Side-chain changes in a minibinder directed at a bacterial response regulatory domain

The starting design is a 68-residue minibinder that lies against a mostly helical patch of a bacterial response regulatory domain-containing protein. All structures and outcomes described here are computed; none is measured.

Target sequence: MPRVLIVDDNLMNLELVSFLLEADGIEVVSVPDAHSALRDIRSFQPELILMDIQLPDIDGLTLTRQLKADPSTRHMAVVAFTAYAMKGDEARMLEAGCDGYIAKPIEIGSFTKTIRNHLAKNRSHT

Starting binder sequence: SEEDRAMEALLEELVRETGSPILIRMLKLFRKGYLTAEEVAPLIPRHPRRQREARERRIARGEPPSPQ

Predicted complex (target, then binder):
């Protein structure tokens, strides 16, 4: 069963992502901030992290750099989850080590397929 | 809205008919405003017409309708 961790301080996003992915047979853990994410990554061992870039405590790109630098976590796919992709944001996401991005708001009809595509891509590269 | 009330009623009926945990969660998210009626519609099982047609064939053969 694929394991996905979502980091987002918005309760609607946490509940909606959990519903969509769990309905498709994906195990989900949701956390509201980076400190909770760091704790739960170790115990849950996600294959993919859906990372809100604008977190209240630590910049999500800074957290991504930390995960990619650590041999114990760098195999985990990190997909940026952002309200707005401004000019230059894609370059910053790639530079931090993000494996892709998904714009907010969630497109209900395609979201699970998009996550599945990233999971498959990550498995072929690890 | 009228569309929202119609969708809620449909989801409530489907939950009563099936007891589906997925539909129960969908209804909760809909009531919170996290899903619109347009977003819910494609997630609902596609064969209410087939269920109605099967029920009609049973009635035509003289079988009693389901009491529940």
């Amino acid at each position: 069963m694929p394991r996905v961790l979502i980091v987002d301080d918005n309760l609607m996003n946490l509940e909606l992502v959990s519903f969509l992915l769990e309905a498709d047979g994906i195990e989900v853990v949701s956390v509201p901030d980076a400190h909770s994410a760091l704790r739960d990554i170790r115990s849950f061992q996600p294959e993919l992290i859906l990372m809100d870039i604008q977190l209240p405590d630590i910049d999500g790109l800074t957290l991504t750099r930390q995960l990619k630098a650590d041999p114990s976590t760098r195999h985990m796919a990190v997909v940026a989850f952002t309200a707005y992709a401004m000019k230059g944001d894609e370059a910053r996401m790639l530079e931090a080590g993000c494996d892709g991005y998904i714009a907010k708001p969630i497109e209900i009809g395609s979201f699970t397929k998009t996550i599945r595509n990233h999971l498959a891509k990550n498995r072929s590269h690890t | 809205s009228e569309e929202d009330r119609a969708m809620e009623a449909l989801l409530e009926e489907l939950v009563r008919e099936t007891g589906s945990p997925i539909l129960i969660r969908m209804l909760k998210l809909f009531r919170k405003g996290y899903l619109t009626a347009e977003e819910v519609a494609p997630l609902i099982p596609r064969h209410p017409r087939r269920q109605r047609e099967a029920r009609e064939r049973r009635i035509a053969r003289g079988e009693p309708p389901s009491p529940q």

Helix 2 of the binder surrounds target Phe19 with Ile22, Arg25, Met26 and Leu29, and Ile22 also reaches target Ala23. Binder Arg25 and Lys32 form salt bridges with target Glu22 and Glu15, respectively. In the following loop, Tyr34 rests on target Met12 and Glu15, and Leu35 on target Leu16 and Ile108. Glu39 and Leu43, in binder helix 3, also lie against Ile108. Each mutant is made from, and compared with, the reference, meaning the best design so far. Changes always refer to binder residues.

Mutant 1. Leu29→Tyr/Tyr34→Val alters a helix 2 contact with target Phe19 and the loop residue covering target Met12 and Glu15. Predicted affinity is lower. The mutant has no reliable placement on the target, so its contacts cannot be read. Crowding at position 29 or lost coverage at 34 could be responsible.

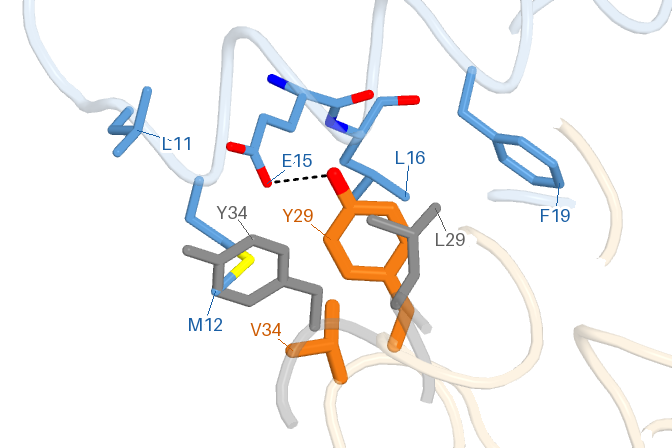
Leu29→Tyr/Tyr34→Val near target Met12, Glu15 and Phe19, with old side chains in gray, new ones in orange and target residues in blue. The close-ups each come from a single predicted structure, whose polar contacts are dashed; a bond that most other predictions lack is treated as absent in the text.

Mutant 2. Tyr34→Leu, on its own, replaces the ring lying on target Met12 and Glu15 with a branched aliphatic group. The change is predicted to destabilize the complex, and the binding mode becomes uncertain. Hydrophobicity alone seems insufficient at this position.

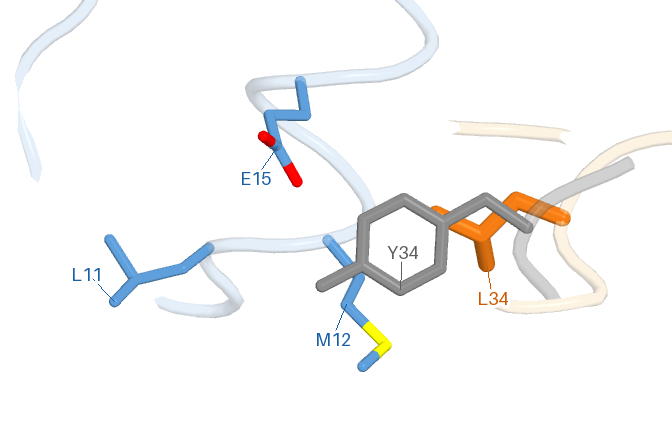
Tyr34→Leu beside target Leu11, Met12 and Glu15.

Mutant 3. Met26→Tyr/Tyr34→Gln puts a ring in place of the methionine touching target Phe19 and an amide in place of the ring over target Met12 and Glu15. This mutant is expected to be a weaker binder, and no dependable pose emerges. Tyrosine may fit poorly where flexible methionine sat, but the loss of Tyr34 could be explanation enough.

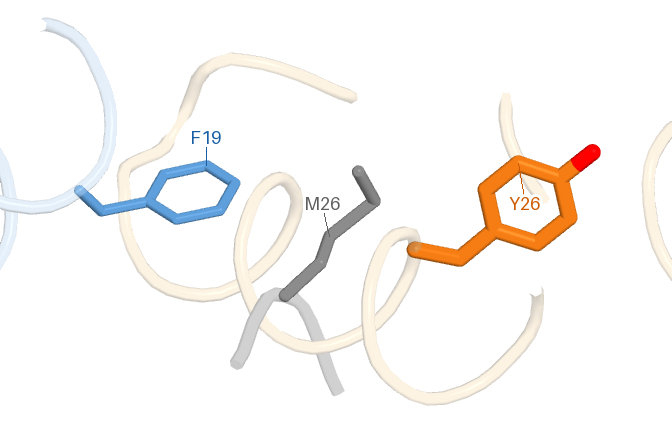
Met26→Tyr near target Phe19, with the mutant laid onto the earlier design's pose.

Mutant 4. Leu29→Met/Tyr34→Lys/Glu39→Asp changes residues that touch target Phe19, the Met12 and Glu15 pair, and Ile108, respectively. It comes out behind in the prediction, with its position on the target unresolved. Lysine could in principle pair with Glu15, but any such benefit does not rescue this combination.

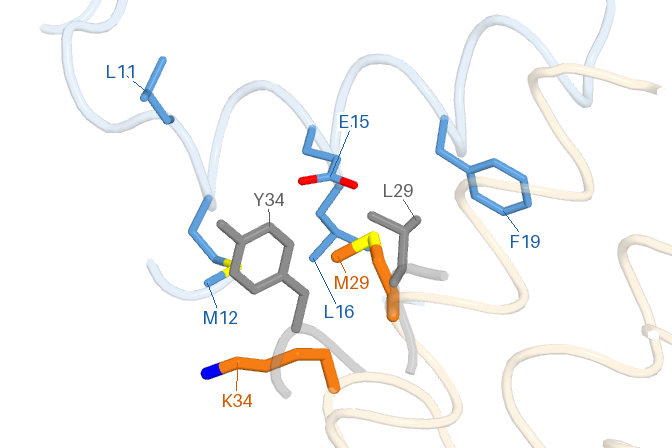
Leu29→Met and Tyr34→Lys near target Met12, Glu15, Leu16 and Phe19.

Mutant 5. Tyr34→Val tests the loop change of mutant 1 separately, shortening the side chain that meets target Met12 and Glu15. It is predicted to diminish binding and yields no trustworthy pose. Valine probably cannot span the surface that the ring covers. Because this change suffices for a loss, mutant 1 says little about Tyr29.

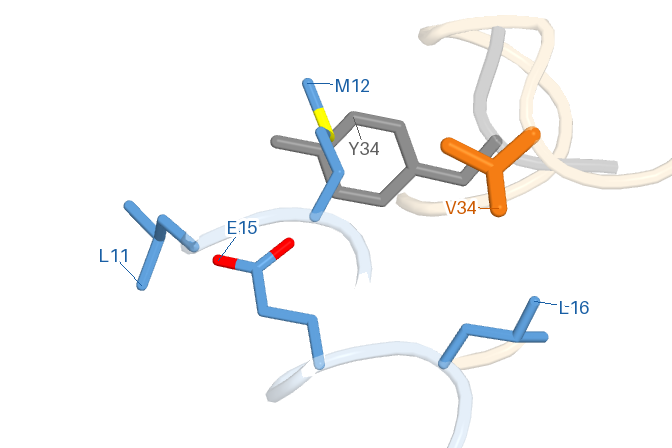
Tyr34→Val beside target Met12, Glu15 and Leu16.

Mutant 6. Ile22→Val/Arg25→Tyr trims the helix 2 residue on target Phe19 and Ala23, and replaces the arginine that touches Phe19 and pairs with target Glu22. Predicted affinity is lower, and the model cannot place the binder with confidence. Tyrosine cannot form the salt bridge and valine offers less packing surface; either may matter.

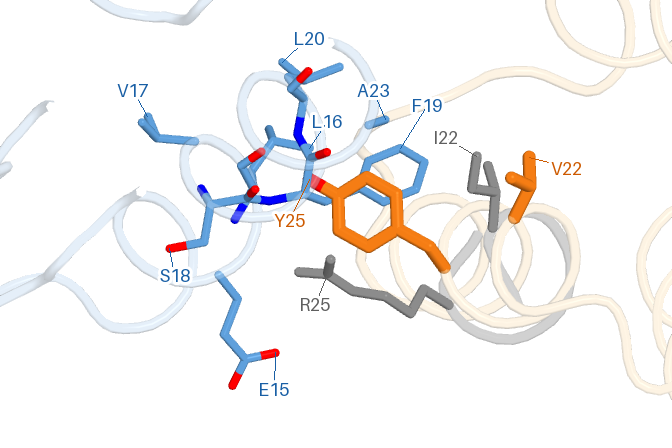
Ile22→Val/Arg25→Tyr near target Phe19, Leu20 and Ala23, with the mutant laid onto the earlier design's pose.

Mutant 7. Ile22→Val/Met26→Leu/Tyr34→Gly reshapes two neighbors of target Phe19 and removes the side chain over target Met12 and Glu15. A weaker binder is expected, with no well-defined docking. Glycine gives up the ring's packing and may loosen the loop, which makes the two milder changes impossible to judge.

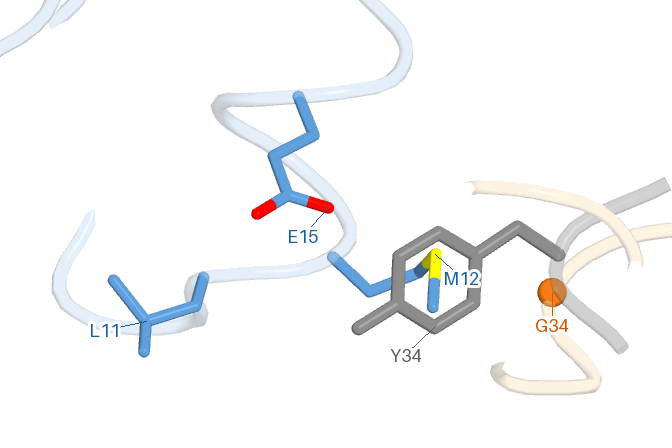
Tyr34→Gly beside target Leu11, Met12 and Glu15.

Mutant 8. Arg25→Met substitutes a long, neutral chain for the residue that lies on target Phe19 and bridges to target Glu22. The prediction puts it behind the reference and leaves its pose in doubt. Methionine can mimic arginine's hydrocarbon stem but not its charged tip, suggesting that the salt bridge matters.

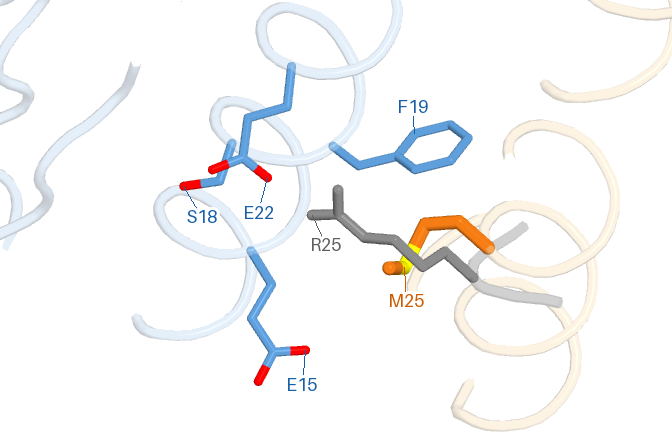
Arg25→Met near target Phe19 and Glu22.

Mutant 9. Val40→Thr exchanges a methyl group for a hydroxyl at a helix 3 position with no persistent target contact. The change is predicted to boost binding, and this mutant becomes the reference. Thr40 also stays off the target, while binder Leu29 gains contact with target Glu15. A small shift in how the helices sit is possible, but the contacts do not establish a cause.

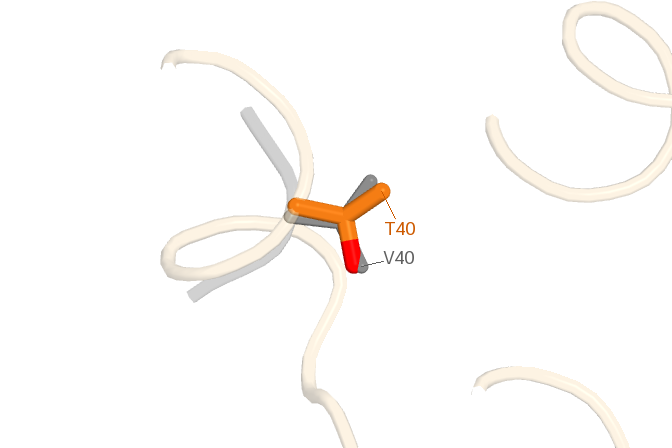
Val40→Thr, with no target residue close enough to be drawn.

Mutant 10. Tyr34→Leu/Leu35→Val shrinks adjacent loop residues, the first lying on target Met12 and Glu15 and the second on target Leu16 and Ile108. Predicted affinity is far lower, and no credible pose remains. Leu34 was already unfavorable alone, and the shorter Val35 may additionally fall short of its hydrophobic partners.

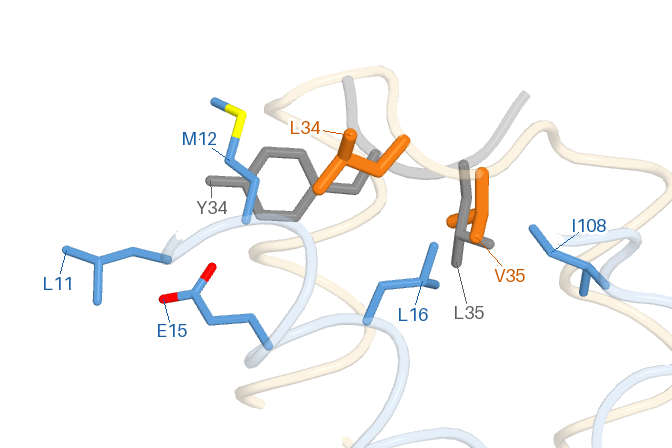
Tyr34→Leu/Leu35→Val near target Met12, Glu15, Leu16 and Ile108.

Mutant 11. Lys32→Arg keeps the positive charge of the helix 2 residue paired with target Glu15. The change is predicted to destabilize the complex severely, leaving the binder's placement uncertain. No contacts are available to explain this, though the bulkier, planar guanidinium group may not fit where lysine's compact amine does.

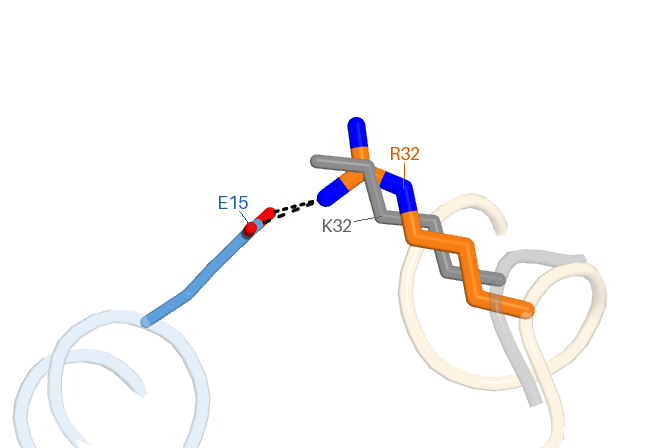
Lys32→Arg beside target Glu15.

Mutant 12. Arg25→His/Leu43→Ile changes the partner of target Phe19 and Glu22, along with a helix 3 leucine that in this reference touches target Leu20 and Ile108. The mutant is expected to be a much weaker binder and finds no convincing orientation. Histidine is shorter than arginine and mostly neutral, so a lost salt bridge would agree with mutants 6 and 8. The altered branching at 43 may also contribute.

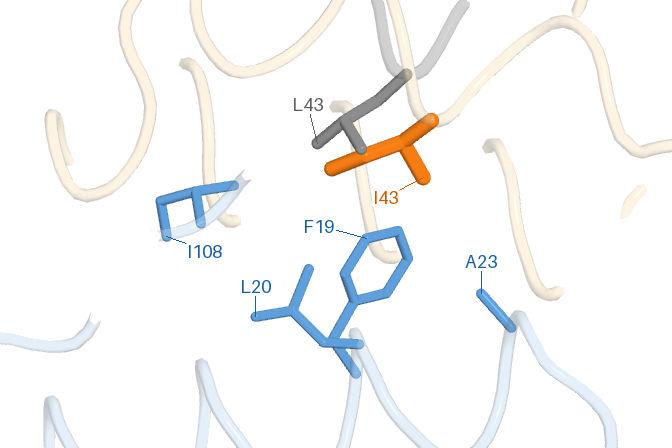
Leu43→Ile near target Phe19, Leu20, Ala23 and Ile108.

Mutant 13. Ile22→Met/Leu35→Met introduces longer, unbranched chains at position 22, now touching only target Phe19, and position 35, on target Leu16 and Ile108. The pair is predicted to stabilize the complex, and both changes are carried forward. The methionines keep their predecessors' partners, while binder Leu29 gains target Leu16 and binder Leu43 loses Ile108. Their flexibility may let the hydrophobic surfaces settle together better, although neither can be credited separately.

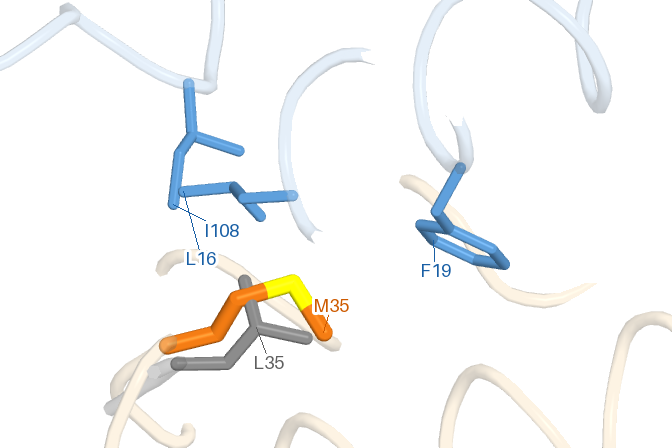
Leu35→Met near target Leu16, Phe19 and Ile108.

Mutant 14. Lys28→Arg/Pro48→Tyr/Pro64→Ser changes positions in helix 2, helix 3 and the C-terminal loop, none in steady contact with the target. Predicted affinity is higher, and all three enter the reference. Arg28 forms a salt bridge with target Glu15, and binder Arg50 now lies against target Asp24; Tyr48 and Ser64 make no lasting contact. Arginine's longer reach is a plausible source of the gain, but removing the prolines could also help by letting the backbone adjust.

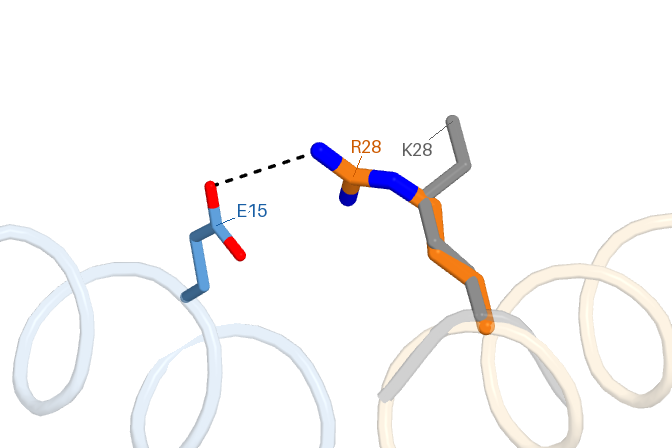
Lys28→Arg beside target Glu15.

Mutant 15. Arg28→Lys/Arg46→Asn reverts the new partner of target Glu15 and replaces a helix 3 arginine that only grazes target Asp24 and Gly109. Together they are predicted to diminish binding. Neither new residue holds a target contact. Binder Arg50 also leaves Asp24, and binder Met22 loses a contact with target Ala23 present in the reference. This is consistent with a useful Arg28 salt bridge, though Asn46 may share responsibility.

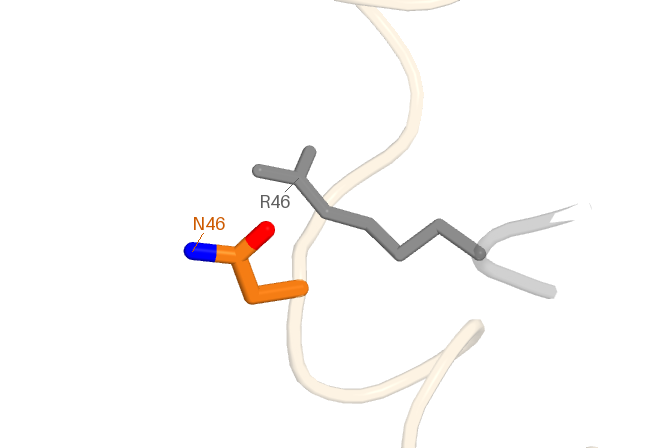
Arg46→Asn, with the old binder laid onto the new pose and no target residue close enough to be drawn.

Mutant 16. Met7→Ile/Tyr34→Met/Ile59→Arg combines changes at non-contacting positions in helices 1 and 3 with replacement of the ring on target Met12 and Glu15. It comes out far behind in the prediction. Met34 keeps Met12 but trades Glu15 for target Leu16, and binder Arg50 loses target Asp24. Ile7 and Arg59 remain off the target, making the loop change the likeliest cause.

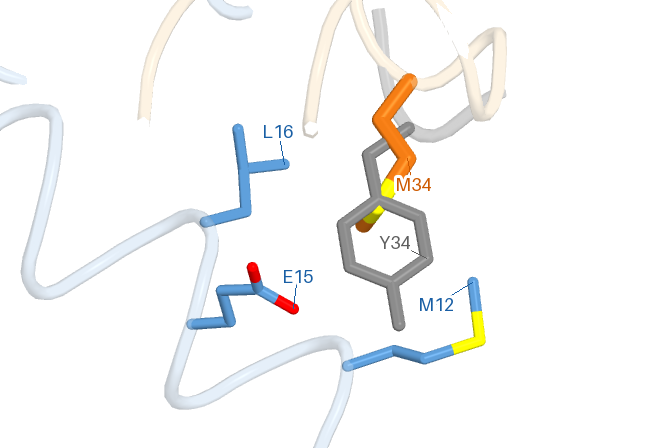
Tyr34→Met near target Met12, Glu15 and Leu16, in the mutant that also carries Met7→Ile/Ile59→Arg.

Mutant 17. Tyr34→Met alone alters the same contact with target Met12 and Glu15. Predicted affinity is much lower. Met34 again lies on Met12 and Leu16, while binder Met35 loses the reference's contact with target Phe19 and binder Arg50 parts from target Asp24. This change therefore suffices for a large predicted loss. Tyrosine's broad, rigid ring probably helps seat the whole binder in a way that aliphatic chains cannot.

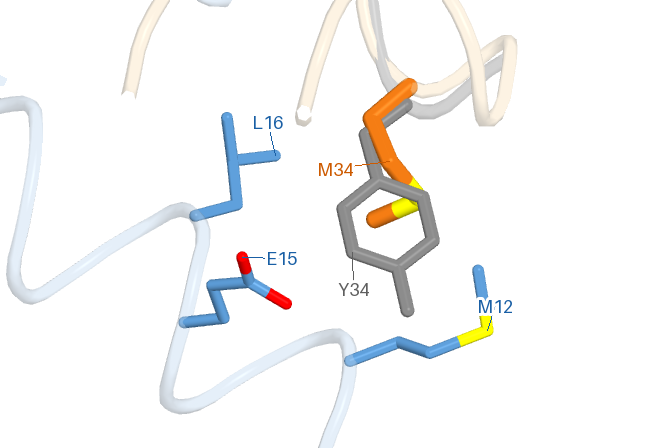
Tyr34→Met alone, near target Met12, Glu15 and Leu16.

The best design overall is mutant 14, which carries Ile22→Met/Lys28→Arg/Leu35→Met/Val40→Thr/Pro48→Tyr/Pro64→Ser. It is expected to be a much stronger binder than the starting design, and its interface is predicted with confidence.

Final binder sequence: SEEDRAMEALLEELVRETGSPMLIRMLRLFRKGYMTAEETAPLIPRHYRRQREARERRIARGESPSPQ

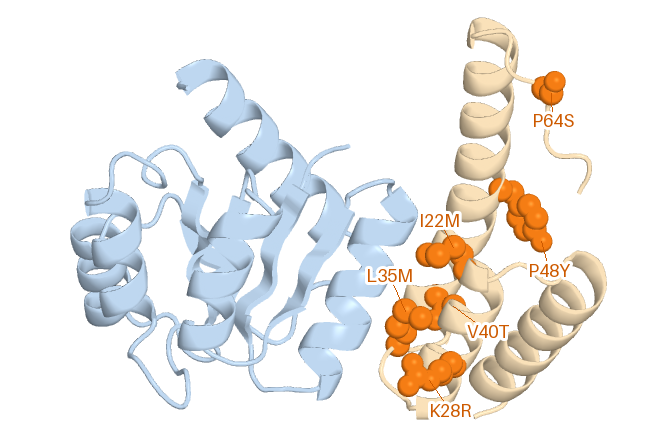
The whole final complex, with the target in pale blue, the binder in pale orange and side chains that differ from the start as orange spheres.

For this target, the predictions favor a hydrophobic center bordered by positive charges. Binder Met22, Met26, Leu29, Met35 and the stem of Arg25 enclose target Phe19. Leu29 and Met35 also cover target Leu16, Met35 and Glu39 meet target Ile108, and Leu43 rests on target Leu20. Flexible methionines at 22 and 35 are favored as a pair. Around this center, the favored residues are Arg25 for target Glu22, Arg28 and Lys32 for target Glu15, and Tyr34 over target Met12 and Glu15. Binder Arg50 adds hydrogen bonds to the backbone of target Ala23 and Asp24, and Thr40 appears to help indirectly.

The predictions argue against replacing Tyr34, since every mutant lacking it falls behind, although no other aromatic residue is tested there. They also disfavor removing the charge at 25 and exchanging Lys32 for arginine. Lysine and arginine appear not to be interchangeable around target Glu15, so each position needs a suitable length and shape as well as a positive charge.